The target, a PEP-CTERM sorting domain-containing protein from Corallococcus: MADAGYRSIEVSVVNNTQATLNVRTATITGVDTGWIDGEQATVGEPIEQYAGALWGVSTDNPAATAGATVHLSGFGNVPVAIDFRNDQFGTSTVNATGNDKIRTSVGQLQTSDPNHTIFQVELLPAQTIAHTQALALRGVGGIAGLLAAHKKDK

The starting design, a helical minibinder of 68 residues: SRYLAERYNELSEEDKDAFKDEVRDLTFRFSELNEEERVEFFDEHIAPVYRRYLGEPGGRYMYEYFRR

Structure prediction before any mutation:
Amino acid sequence: MADAGYRSIEVSVVNNTQATLNVRTATITGVDTGWIDGEQATVGEPIEQYAGALWGVSTDNPAATAGATVHLSGFGNVPVAIDFRNDQFGTSTVNATGNDKIRTSVGQLQTSDPNHTIFQVELLPAQTIAHTQALALRGVGGIAGLLAAHKKDK
Amino acid sequence: SRYLAERYNELSEEDKDAFKDEVRDLTFRFSELNEEERVEFFDEHIAPVYRRYLGEPGGRYMYEYFRR
Repeated sequence: MADAGYRSIEVSVVNNTQATLNVRTATITGVDTGWIDGEQATVGEPIEQYAGALWGVSTDNPAATAGATVHLSGFGNVPVAIDFRNDQFGTSTVNATGNDKIRTSVGQLQTSDPNHTIFQVELLPAQTIAHTQALALRGVGGIAGLLAAHKKDK
Repeated sequence: SRYLAERYNELSEEDKDAFKDEVRDLTFRFSELNEEERVEFFDEHIAPVYRRYLGEPGGRYMYEYFRR
């Protein structure tokens, strides 16, 4: 198992879109922070349809935030941005920003150790969000609500 | 965050180990608290440890981070 230092955060990224995405940039944002061995986001790394990647950063410094920002390009009008960090208080934040073709869903996979956290980021077609919202509105709008939500698809 | 991390790197190895030991438990306890409880816990437990090892907890920097 790779050395995860005093503090780490790992992100499992799953590409459930119809296109291959590539790591366009990968930047460490924490002080005294490095990529976990075997879990580096490497510029040019592809994430094919229905495939995933595991990225992780760690620090041995308890007063430091472990973090990174990764941009994925290849589908949609701007790169998808995934910013992940675990601060000196053991508070982790993962912000995944989609684009016109991609929506994001973030969930935490491990919650037992605040110093070593693991999240999953799922990348999905933006149209799926429209259908999901329409179904959630069933009690309010029924068929009309579903059709209206679908018409706003972009 | 950078300021405090740099102050940590200036510690002796003995003090680095001691600081790690003290803050590890605090991190676990902090994670179990709601937002109101975290404010009190920070003032009573976290700030004193940071002050003892890293100097005053940076005042403005540490306080603003906590309040984010």

The site is mostly loops. Binder helix 1 lies against the target's V31, D32 and N61 to A64. Helix 2 crosses the target's Y6, P62 and D113 to N115, and helices 2, 3 and 4 converge on its F89. Every structure and every effect on binding described here is computed, not measured. Each variant is built on the best design so far, the incumbent, and compared with it.

Y8N/T27Y/F30V/S31L changes binder residues that rest on the target's N61 and P62 (Y8), P114 and N115 (T27), F89 (F30) and P114 (S31). It is expected to reduce affinity sharply. No reliable bound structure emerges, and any of the replacements could be responsible.

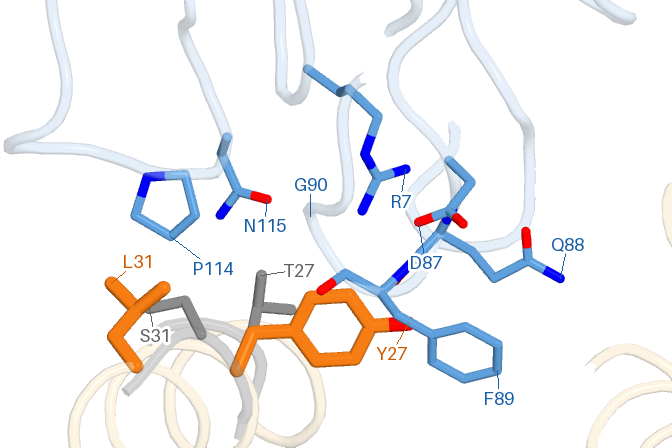
T27Y and S31L on the earlier pose near target F89, P114 and N115, with old side chains gray, new ones orange and target residues blue. Here and below, any dashes link polar atoms that lie close in one sampled model; the description keeps to bonds found in a majority of the models.

Y8L/L54V swaps the tyrosine lying on target N61 and P62, plus a leucine that grazes target A63. Again a large drop in affinity is expected, with no dependable pose. Aromatic rings stack well on proline, and leucine may be a poor substitute.

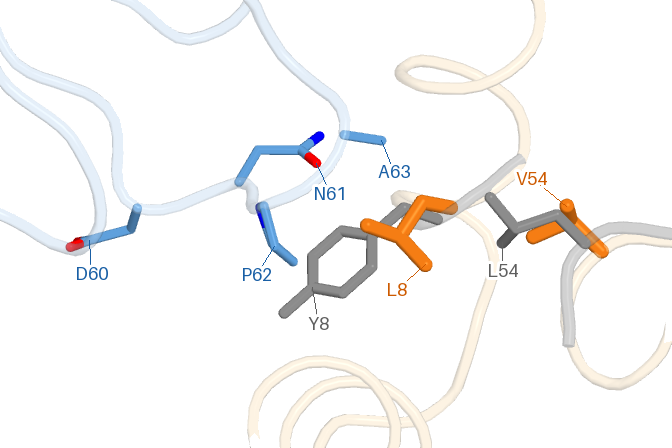
Y8L and L54V beside target D60 to A63.

R2L/Y8Q pairs another replacement of that tyrosine with one of R2, which leans on target V31. Expected affinity falls steeply, and the binder's placement is uncertain. Suspicion gathers on losing Y8, though it has not been changed alone.

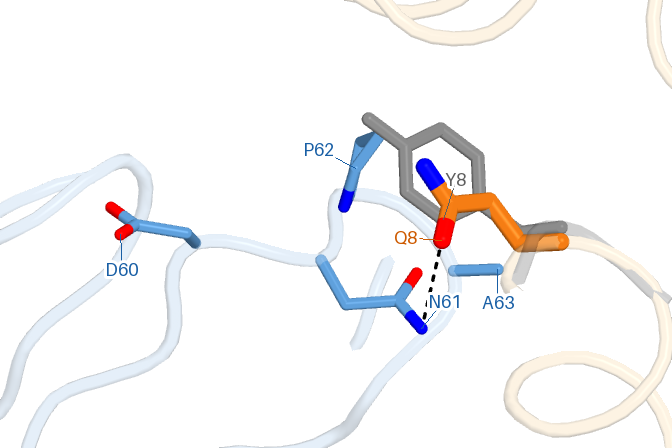
Y8Q beside target D60 to A63.

V23W/L54F enlarges two marginal residues: V23 brushes target Y6 and P62, and L54 brushes A63. The pair is expected to enhance affinity and becomes the incumbent. W23 packs against target Y6, P62, Q88 and F89 and hydrogen-bonds to the backbone of P62 and Q88. Binder K20 gains a backbone hydrogen bond with Y6, while T27 shifts from P114 to F89 and bonds to N115. Since F54 makes no lasting contact, the likelier cause is tryptophan filling space between two target loops.

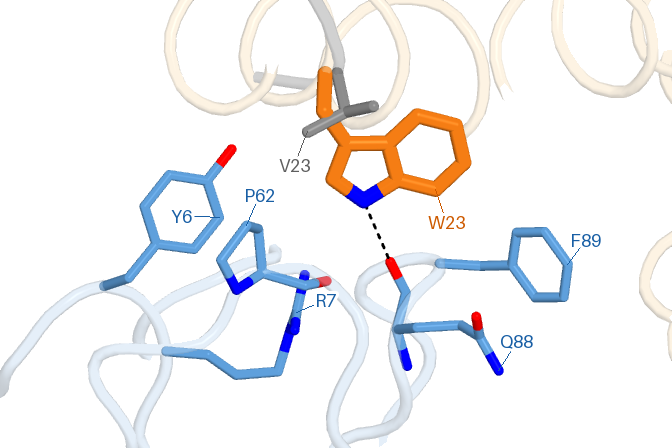
V23W among target Y6, P62, Q88 and F89.

In A5L/F30Q, the outgoing alanine touches target V31 and A64 and has a backbone hydrogen bond with N61, while the phenylalanine rests on F89. The expected result is much lower affinity. L5 keeps the packing but loses the bond, and Q30 trades ring contact for a hydrogen bond to the F89 backbone. Binder R2 leaves V31, and the bonds from N9 to D32 and W23 to P62 vanish, suggesting that the binder sits less snugly.

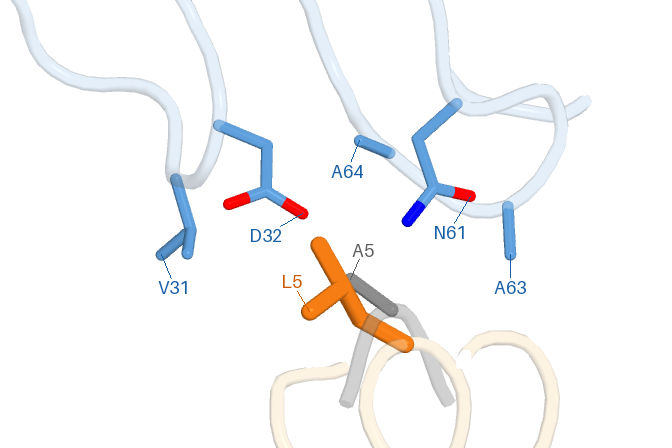
A5L near target V31, N61 and A64.

A5R/T27R puts arginines in place of that alanine and of the threonine touching target F89 and N115. This is expected to reduce affinity greatly, and no convincing complex forms. Both positions may be too cramped for a long, charged side chain.

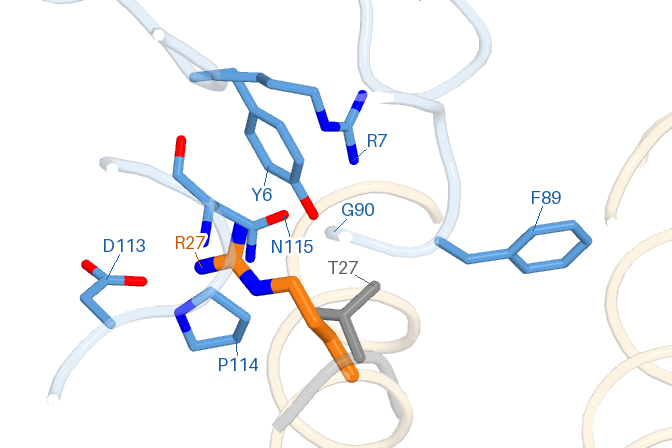
T27R on the earlier pose near target F89, P114 and N115.

R2I/T27S/F28Y/Y65Q alters contacts with target V31 (R2), F89 and N115 (T27), D113 and P114 (F28), and F89 (Y65). A heavy loss of affinity is expected. I2 holds V31, S27 keeps the N115 bond, and new links form from Y28 to D113 and binder K20 to D60. But positions 27, 30 and 65 stop packing on F89, and W23 leaves P62. The polar gains apparently cannot repay that lost burial.

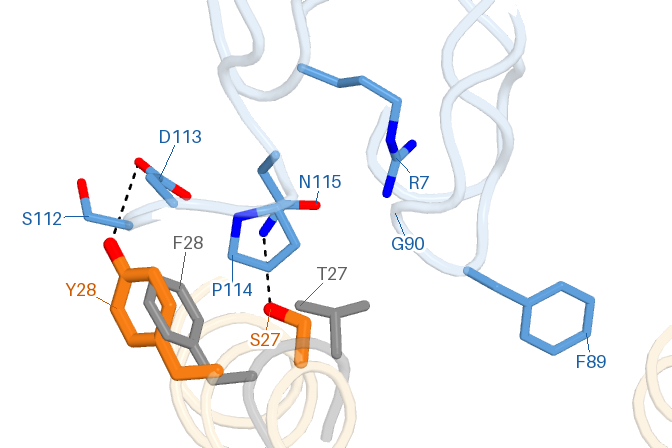
T27S and F28Y near target F89 and D113 to N115.

L4D/A5L replaces a leucine that skims target A63 and the alanine beside V31, N61 and A64. It is expected to reduce affinity. D4 still only skims A63, and L5 adds packing there but again forfeits the N61 bond. Alanine's small size probably lets helix 1 approach closely enough to form it.

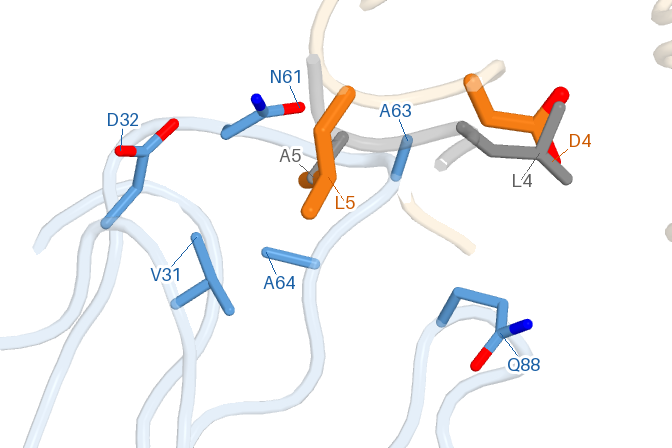
L4D and A5L near target V31, N61, A63 and A64.

K20R/Y65S changes the lysine lying on target Y6 and P62 and a tyrosine on F89. Expected affinity is essentially unchanged, so the incumbent stays. R20 retains lysine's contacts and adds a salt bridge and a backbone hydrogen bond with target D60, while S65 loses touch with the target. A gain may offset a loss, or neither may matter much.

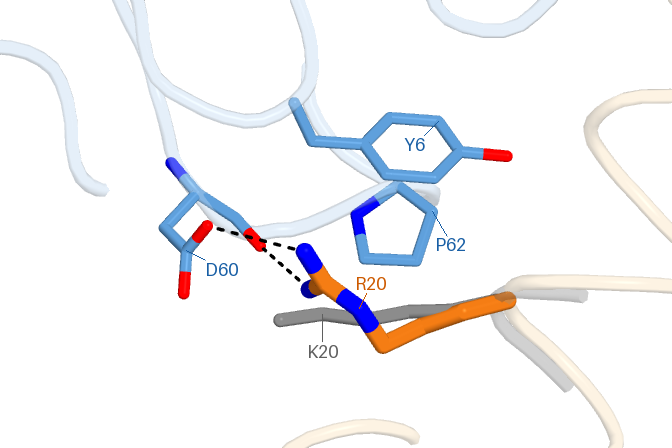
K20R with target Y6, D60 and P62.

S1T/Y8R alters the binder's first residue, which grazes target A63 and Q88, and the tyrosine on N61 and P62. It is expected to reduce affinity severely, leaving no trustworthy pose. S1T is a mild swap, so losing the ring is the more plausible cause.

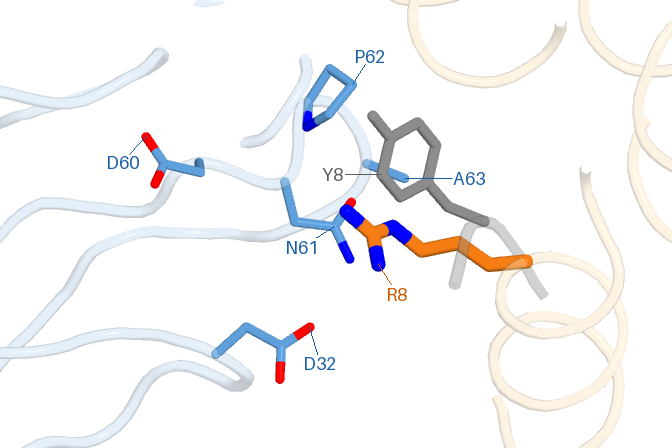
Y8R on the earlier pose near target D32, N61 and P62.

K20E/S31R reverses the charge beside target Y6 and P62 and enlarges the serine on P114. Far lower affinity is expected, and the binder finds no clear placement. Glutamate could be repelled by target D60, or arginine could crowd P114.

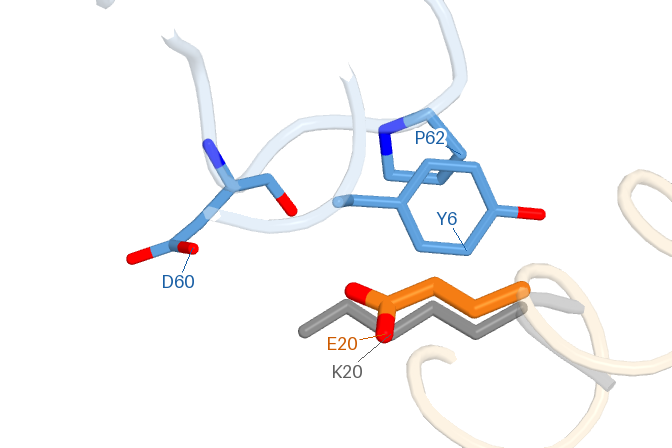
K20E on the earlier pose with target Y6, D60 and P62.

K20Y/S31A revisits the same lysine and serine. This pair is expected to reduce affinity, though less drastically. Y20 and A31 preserve the old contacts, so those offer no explanation. Losing positive charge near target D60 would fit all the replacements at position 20.

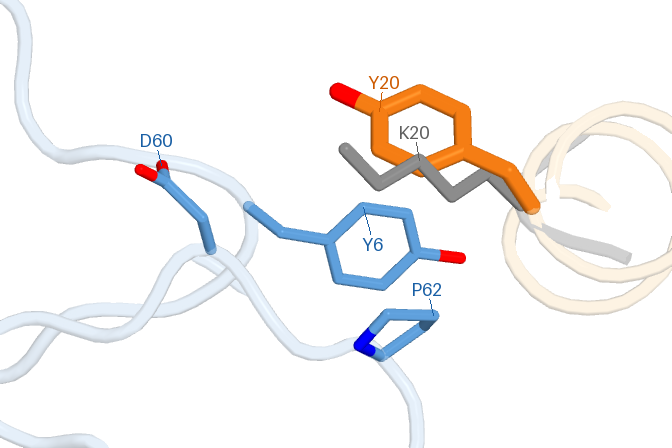
K20Y with target Y6, D60 and P62.

Y50L/F66E removes two rings, one brushing target Q88 and one resting on F89. Affinity is expected to rise, and the variant takes over as incumbent. L50 has no stable target contact, E66 still packs on F89, and binder W23 no longer packs on Q88. These contacts do not explain the gain.

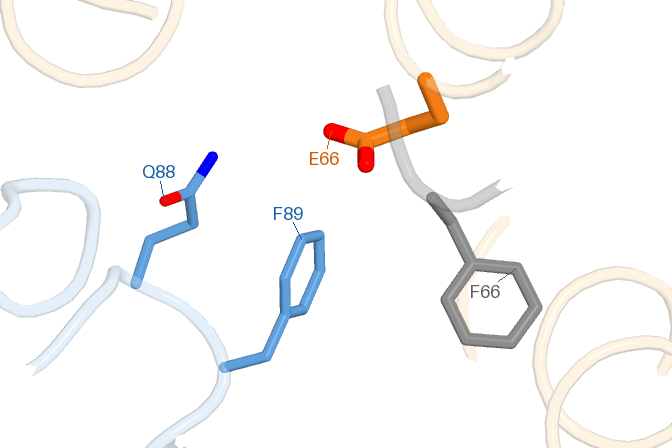
F66E beside target Q88 and F89.

S1L/R2F/T27D/I46Q changes residues that graze target Q88 (S1), lean on V31 (R2), touch F89 and N115 (T27), and pack on F89 (I46). It is expected to reduce affinity substantially. D27 bonds to target Y6 and N115 and forms a salt bridge with R7, and binder K20 reaches D60. However, D27 and Q46 give up F89, L1 touches nothing steadily, and both F2 and A5 come off V31. Once more, new polar links seem a poor exchange for nonpolar packing.

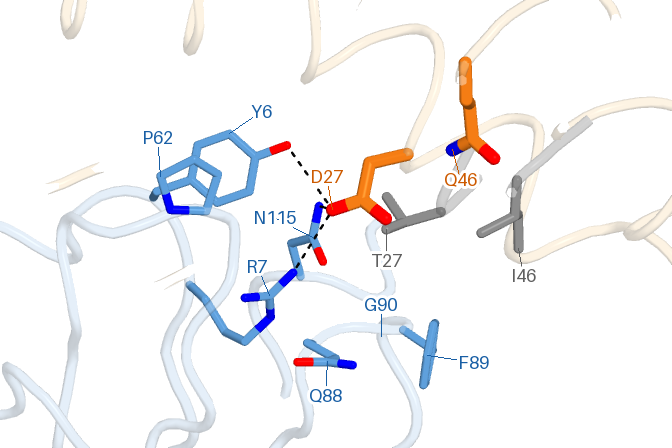
T27D and I46Q near target Y6, R7, F89 and N115.

A5I/N9S/T27N/R38S replaces the alanine by target V31, N61 and A64, an asparagine bonded to D32 and N61, the threonine by F89 and N115, and an arginine just reaching T91. Expected affinity drops a long way, with no credible pose. Crowding at position 5 and lost contacts at 9 and 27 are all candidates.

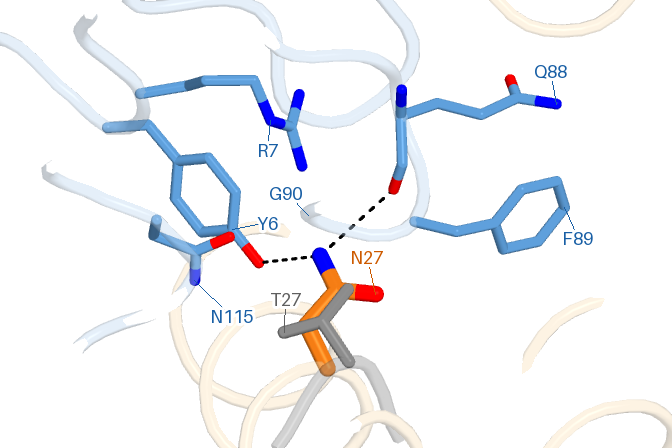
T27N near target F89 and N115.

R7Q/D43E/M62D/R67K changes four binder residues that have no steady contact with the target. The combination is expected to enhance affinity and becomes the incumbent. K67 now packs on target F89, and binder R38 hydrogen-bonds to T91, while Q7, E43 and D62 stay clear. Helix 4 may settle better against F89, but no single replacement can take the credit.

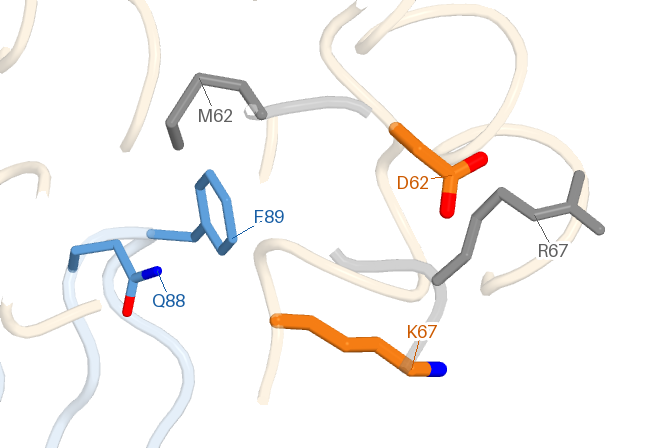
R67K and M62D near target Q88 and F89, with the old binder laid onto the new pose.

That design is the best overall, carrying V23W/L54F, Y50L/F66E and R7Q/D43E/M62D/R67K. Its modelled interface is confident, and its expected affinity is far above the starting design's.

Its sequence: SRYLAEQYNELSEEDKDAFKDEWRDLTFRFSELNEEERVEFFEEHIAPVLRRYFGEPGGRYDYEYEKR

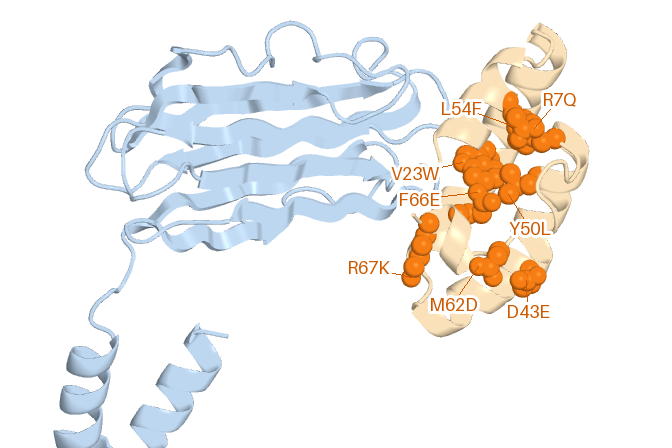
The final complex, with the target pale blue, the binder pale orange and side chains that differ from the start as orange spheres.

The predictions favor a binder that surrounds the target's F89 with nonpolar surface, from W23, T27, F30, F42 and I46, while helix 4 closes the rim, where E66 and K67 are acceptable. Position 23 suits a large aromatic that bridges target P62 and F89. Position 27 suits threonine, which can both pack on F89 and bond to N115.

Along helix 1, they favor a small A5 near target V31 and N61, an aromatic Y8 on P62, and N9 bonding to D32 and N61. Helix 2 does best with lysine or arginine at position 20, near target D60, and retains R24 and F28 at D113, with a small S31 on P114.

Although these changes were only tried in combinations, the predictions argue against removing the ring at 8, enlarging 5, placing an acid at 20, or trading the core packing on F89 for hydrogen bonds and salt bridges.